# Fitting a helical minibinder to the toxin CcdB

This site on the toxin CcdB poses a problem of mixed chemistry: aliphatic side chains from a helix, strands and loops share a surface with charged groups and a tryptophan. The binder, a 75-residue miniprotein, meets them with its first and fourth helices.

Target sequence: MAQFDVHRNRGATRSGTPYLVVVQSQRFDASKRRVVVPLLAADAVQTAEPSLTPTFVVERRDVLLNPLQLASVPAEQLGERVCSLADDSDRIVAAIDLLISRAWG

Starting binder: SLELRAQMALIILEFGEMLGFASSKEEFRALLAGRPGFIEGAREIKEEVEAAPDISEELKENFRSFYRELASLAS

Computed backbone of the complex, before any changes:
């Protein structure tokens, strides 16, 4: 599992959160846990702040990255790898940095 | 590193959750007591953040401020 890979969510929340994007670096791939950010079905969430919750296209669907639900999950919660968001990694990093700065300050 | 950013975000989100449930400082400290090691873990992350060359000074200052408030509420 590589950083910025998008996997199907095998967890109980998969109906509203179809995908998870991996944000843990590749040097930790031997770990049994992954740090992920949920990618929610865009019709399931309304947001007023696009820079904190940016939208991506995965499998021709609009999905919304929600850093507020960033979590460490067991590797077995990650299903099939469906694509990579590495080309958009700056937007993902910026959203996490915005979370850090907005939560405090 | 992205992993350090993720650790900063996780601990900030846990703090915010405790603040959202607590209606007083004493109730916050009771919630914190149920999470032993939380403050020491936050301190360790703060020290790693201070030493990280890839964390901007703005983010370091925000995390410093976060830690000061956490420590103040816990004291």
């Amino acid at each position: 599992m590589a950083q910025f890979d998008v996997h199907r969510n095998r967890g109980a929340t998969r109906s509203g959160t179809p995908y998870l994007v991996v944000v843990q670096s590749q040097r930790f791939d031997a770990s049994k846990r992954r740090v992920v950010v949920p990618l929610l079905a865009a019709d399931a969430v309304q947001t007023a702040e696009p820079s904190l919750t940016p939208t991506f296209v995965v499998e021709r669907r609009d999905v919304l990255l929600n850093p507020l639900q960033l979590a460490s999950v067991p590797a077995e919660q990650l299903g099939e790898r469906v694509c990579s968001l590495a080309d958009d990694s700056d937007r993902i990093v910026a959203a996490i940095d915005l979370l850090i700065s907005r939560a405090w300050g | 590193s992205l992993e350090l950013r993720a650790q900063m975000a996780l601990i900030i989100l846990e703090f915010g959750e405790m603040l959202g449930f607590a209606s007083s400082k004493e109730e916050f400290r009771a919630l914190l007591a149920g999470r032993p090691g939380f403050i020491e873990g936050a301190r360790e992350i703060k020290e790693e953040v201070e030493a990280a060359p890839d964390i901007s000074e703005e983010l370091k200052e925000n995390f410093r401020s976060f830690y000061r408030e956490l420590a103040s509420l816990a004291s």

All structures and binding effects here are computed, not measured. Each variant is built from and compared with the baseline, the best design so far.

## A6L

Carrying A6L, the binder is predicted to bind worse than the baseline. Its A6, in helix 1, only grazes target V35 and L70. With leucine no reliable complex emerges, perhaps because the side chain exceeds the available space.

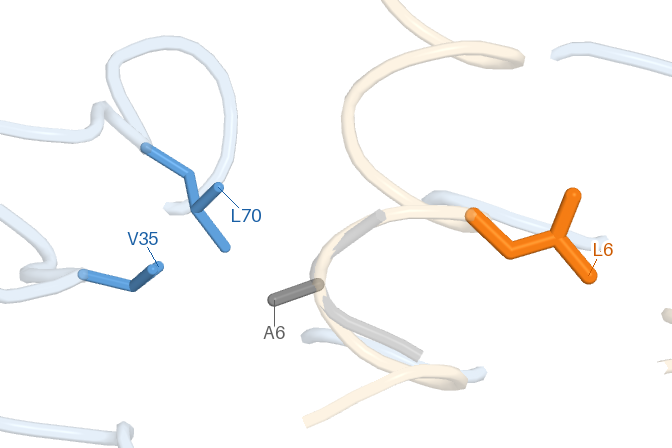
A6L overlaid on the baseline pose near target V35 and L70, with the old side chain gray, the new one orange and target residues blue. Here and below, any dashes link polar atoms that lie close in one sampled model; the discussion ignores those that don't recur across predictions.

## M8A and L13F

For this binder, M8A with L13F is expected to hinder binding. In helix 1, M8 rests on target I100, and L13 on target L68 and L99. The variant cannot be placed with confidence; lost packing, crowding or both could be responsible.

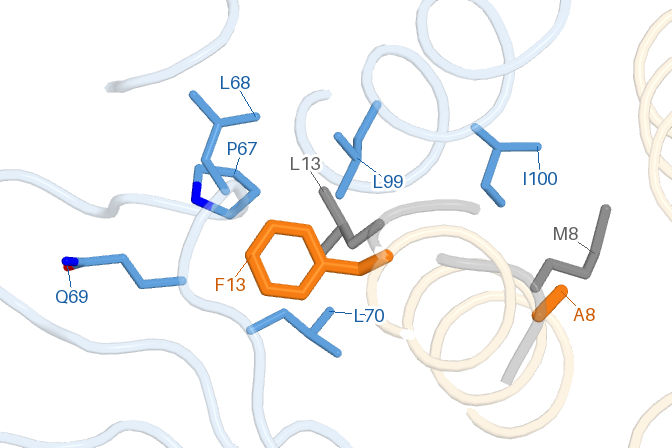
M8A and L13F beside target L68, L70, L99 and I100.

## F15W

As far as predicted binding goes, F15W is detrimental. Binder F15, in helix 1, lies against target W104. The larger indole may fit poorly there, though no dependable structure shows it.

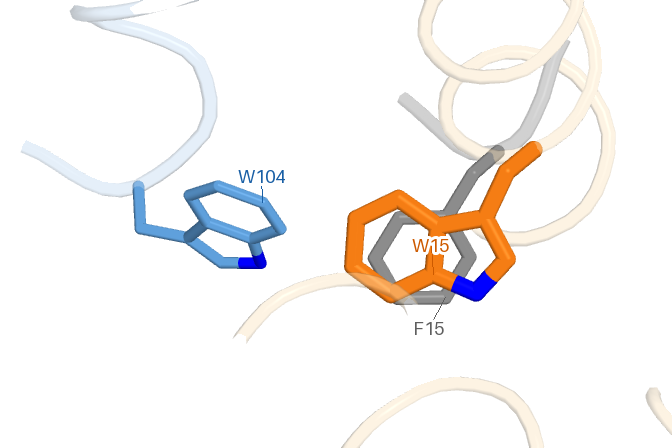
F15W beside target W104.

## E3D, A9S and F66K

With E3D, A9S and F66K, the binder is modelled to bind worse. In the baseline, binder E3 meets target F28, A9 skims target L70, L99 and I100, and F66 contacts target W104. Added polarity beside nonpolar partners is a plausible cost, but the pose is uncertain and no mutation is isolated.

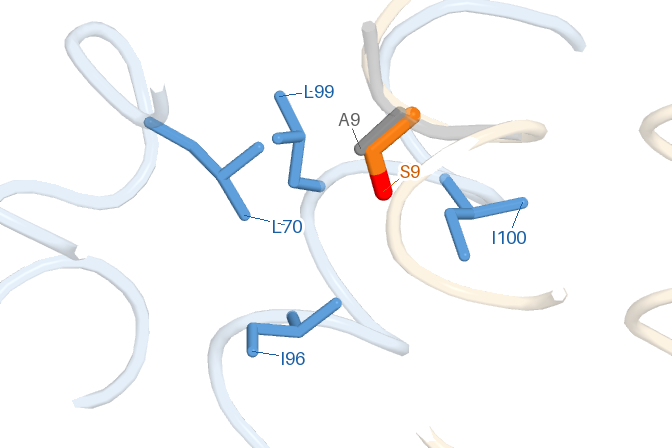
A9S overlaid on the baseline pose among target L70, I96, L99 and I100.

## F66I

F66I is predicted to help binding, and enters the baseline. Isoleucine keeps this helix 4 position against target W104, so the contact needs no aromatic ring. Binder E69 gains a hydrogen bond to that tryptophan while S65 loses a backbone hydrogen bond to it, suggesting a local resettling.

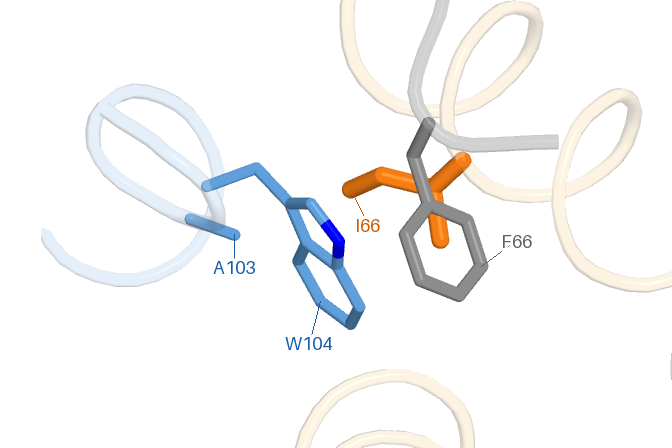
F66I beside target A103 and W104.

## A6V

For computed binding, A6V is beneficial, and it is kept. Where alanine hardly reaches the target, valine packs against its V23, Q24 and V35. Binder Q7 gains a hydrogen bond to target Q24, although E3 loses one to target S25 and nearby packing shifts. Given the leucine result, this hollow seems to suit a compact branched side chain.

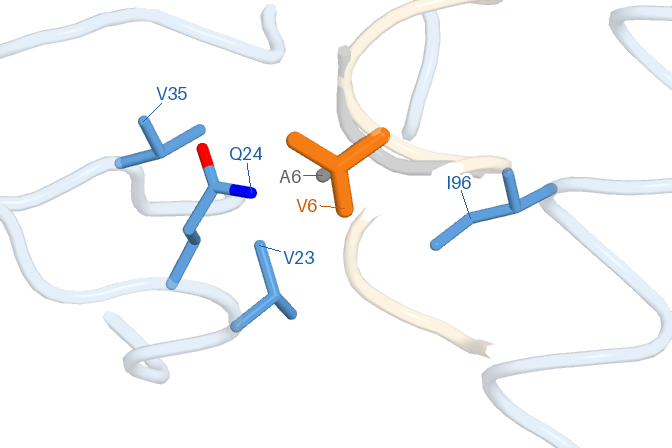
A6V among target V23, Q24, V35 and I96.

## L59I

Carrying L59I, the binder is expected to bind much like the baseline, which stays unchanged. Both isomers reach from helix 4 to target D97, I100 and S101, consistent with an even exchange.

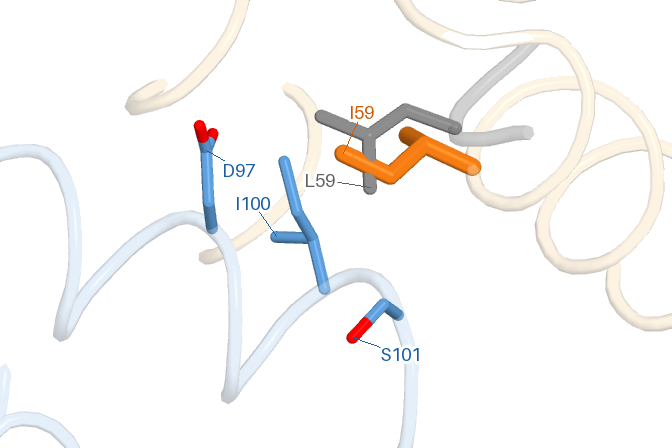
L59I against target D97, I100 and S101.

## I12F

I12F greatly hinders modelled binding. Binder I12, in helix 1, sits on target I100 and A103. Phenylalanine leaves no credible pose, possibly because its rigid ring holds the helix away.

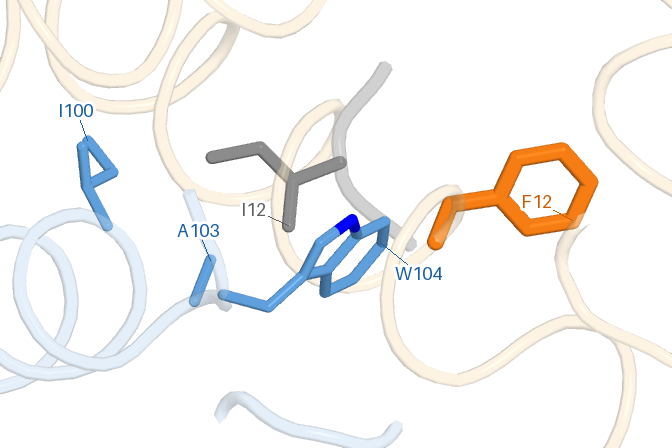
I12F overlaid on the baseline pose near target I100, A103 and W104.

## E69F

As far as predicted binding goes, E69F is strongly detrimental. Binder E69, in helix 4, hydrogen-bonds to target W104, which a phenyl ring cannot do in the same way. That loss may matter in this baseline, but the variant's placement is unresolved.

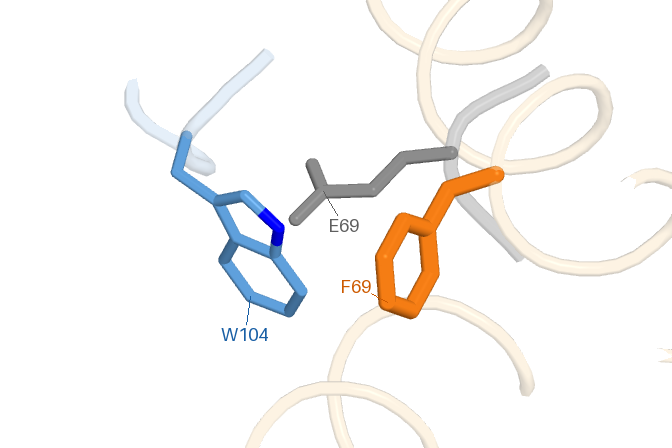
E69F overlaid on the baseline pose beside target W104.

## G16E and L59I

Carrying G16E and L59I, the binder is predicted to bind better, and both are retained. In helix 1, glutamate lies against target W104, which glycine scarcely reaches, while I59 keeps leucine's partners. Binder N62 shifts a hydrogen bond from the backbone of target A103 to that of R102, and binder E69 loses its bond to the tryptophan. Since L59I alone appears neutral, the gain probably comes from G16E or from the pairing.

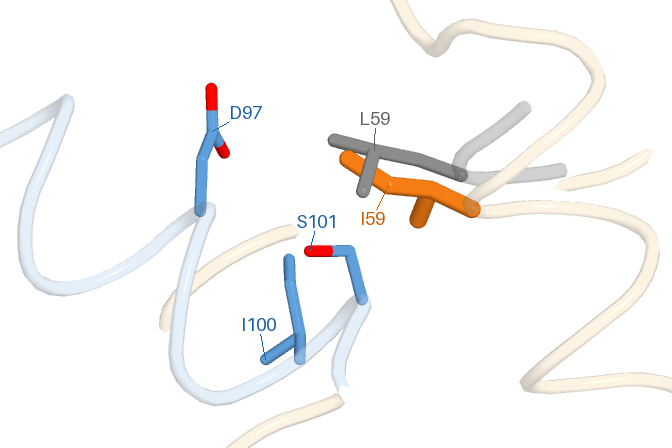
L59I beside target D97, I100 and S101.

## I59V

For this binder, I59V is computed to hinder binding severely. Valine still meets target I100 and S101 but no longer D97. Binder R5 also loses packing against that aspartate, and L2 against target Q3. One extra carbon apparently helps seat both helices.

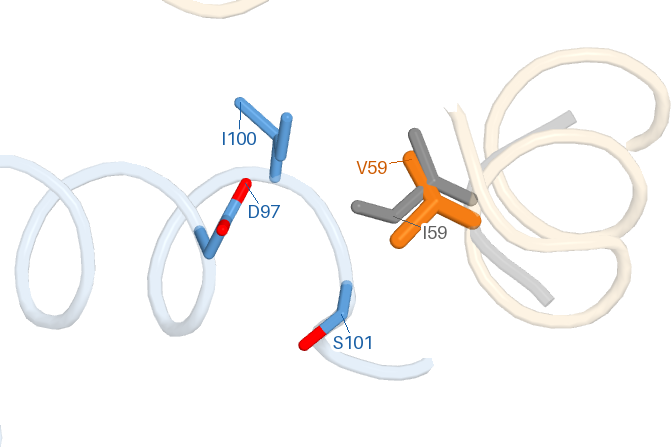
I59V near target D97, I100 and S101.

## R5E, L19Y and I45V

For predicted binding, R5E with L19Y and I45V is highly detrimental. Binder R5, in helix 1, lies along target V93, D97 and I100 and forms a salt bridge with D97; binder L19 and I45 (helix 3) make no persistent target contact. Charge repulsion is a likely cause, though there is no trustworthy pose and the other mutations may contribute.

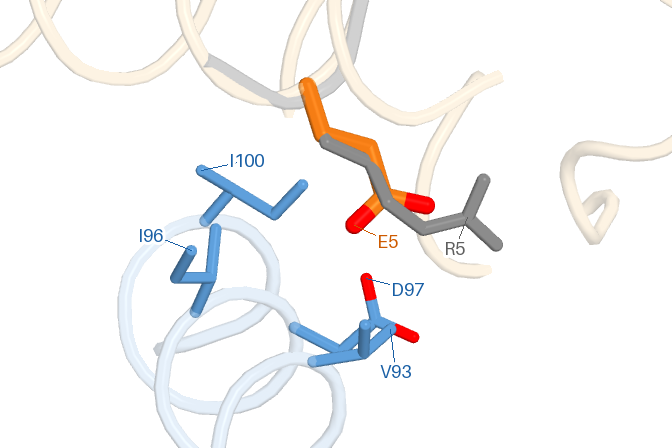
R5E overlaid on the baseline pose near target V93, I96, D97 and I100.

## R5Y

With R5Y, the binder is expected to bind far worse, and no settled complex emerges. Tyrosine offers packing surface but no positive charge, which suggests that bulk cannot replace the salt bridge to target D97.

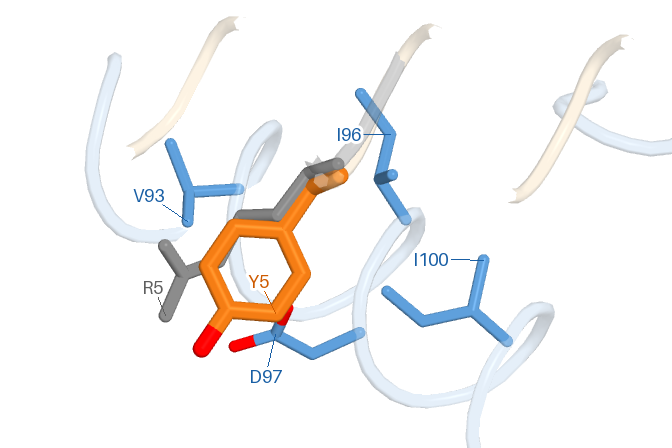
R5Y overlaid on the baseline pose near target V93, I96, D97 and I100.

## R5K, E16D and N62D

Together, R5K, E16D and N62D greatly hinder computed binding. Lysine preserves the salt bridge but loses target V93. Binder D16 only brushes target W104, and D62 lacks asparagine's hydrogen bonds to the backbone of target I100 and R102, as fits a side chain with no amide donor. The penalty cannot be apportioned, but keeping the charge pair does not prevent it.

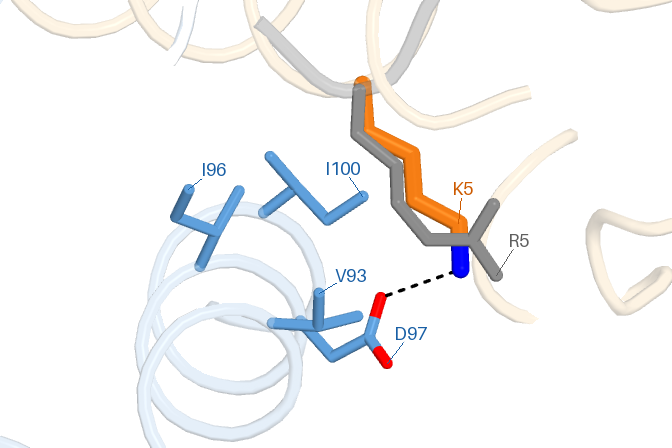
R5K beside target V93, I96, D97 and I100.

## E3R and R5Y

As far as modelled binding goes, E3R with R5Y is strongly detrimental. Binder E3 only skirts target Q24 and R27, and the variant has no reliable pose. Losing R5 could suffice as an explanation; the new arginine does not compensate.

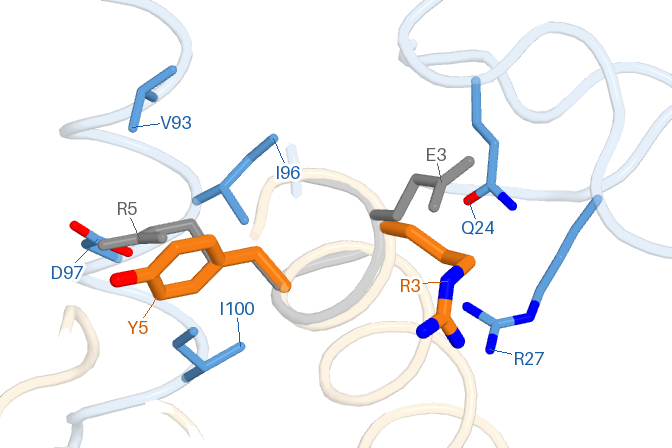
E3R and R5Y overlaid on the baseline pose near target Q24, R27, V93, D97 and I100.

## E3Q, F21E and E69F

Carrying E3Q, F21E and E69F, the binder is predicted to bind better, and all three are kept. Binder Q3 merely grazes target Q24, and position 21 makes no lasting contact before or after. Binder F69 now packs against target W104, to which S65 gains a hydrogen bond, while E16 loses its packing there.

E69F alone fares badly in the earlier baseline, where glutamate bonds to the tryptophan. Here that bond is already gone and E69 only brushes target G105, so replacement may cost less. The accompanying mutations could also account for the difference.

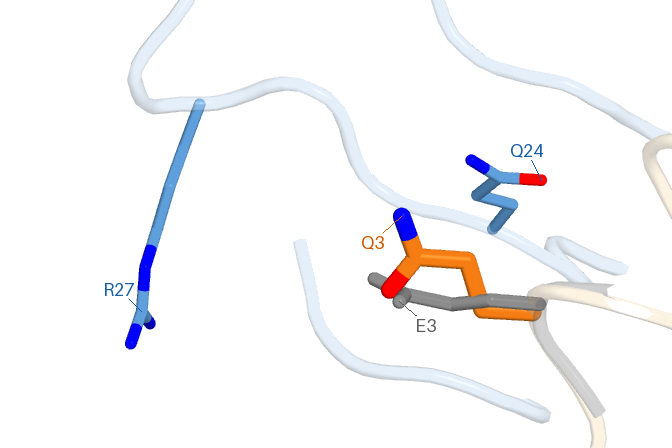
E3Q near target Q24 and R27.

## The combined mutations

This last variant is the best overall, with far better predicted binding than the start. It carries E3Q, A6V, G16E, F21E, L59I, F66I and E69F.

Final binder: SLQLRVQMALIILEFEEMLGEASSKEEFRALLAGRPGFIEGAREIKEEVEAAPDISEEIKENFRSIYRFLASLAS

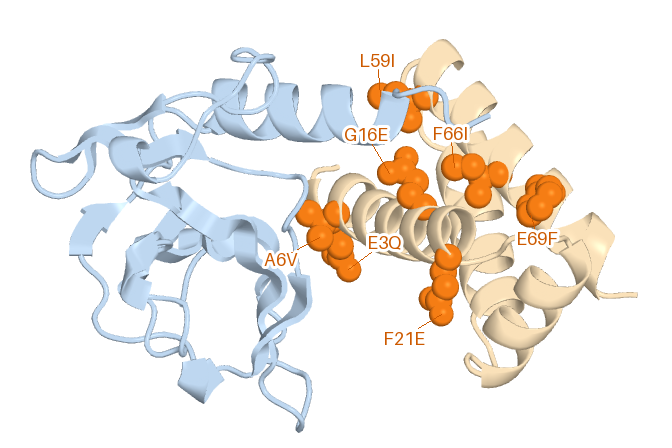
The final complex, with the target pale blue, the binder pale orange and side chains that differ from the start as orange spheres.

## What CcdB asks of a binder

The predictions favor a closely sized, mostly aliphatic face on helix 1. Binder L2 covers target Q3 and F4, V6 meets target V23 and V35, and M8 and I12 rest on target I100. Binder A9, L10 and L13 gather around target L70. Arginine at binder position 5 supplies both packing and a salt bridge to target D97, beside isoleucine or leucine at 59.

Around target W104, the confidently modelled final complex places nonpolar binder residues F15, L19, I66 and F69, with a hydrogen bond from S65. Binder E16 pairs with target R102, and N62 bonds to the target backbone.

The predictions disfavor leucine at binder position 6, phenylalanine at 12, tryptophan at 15, valine at 59 and every tested variant that replaces R5. Phenylalanine at 69 depends on context, so it is best judged together with the rest of the sequence.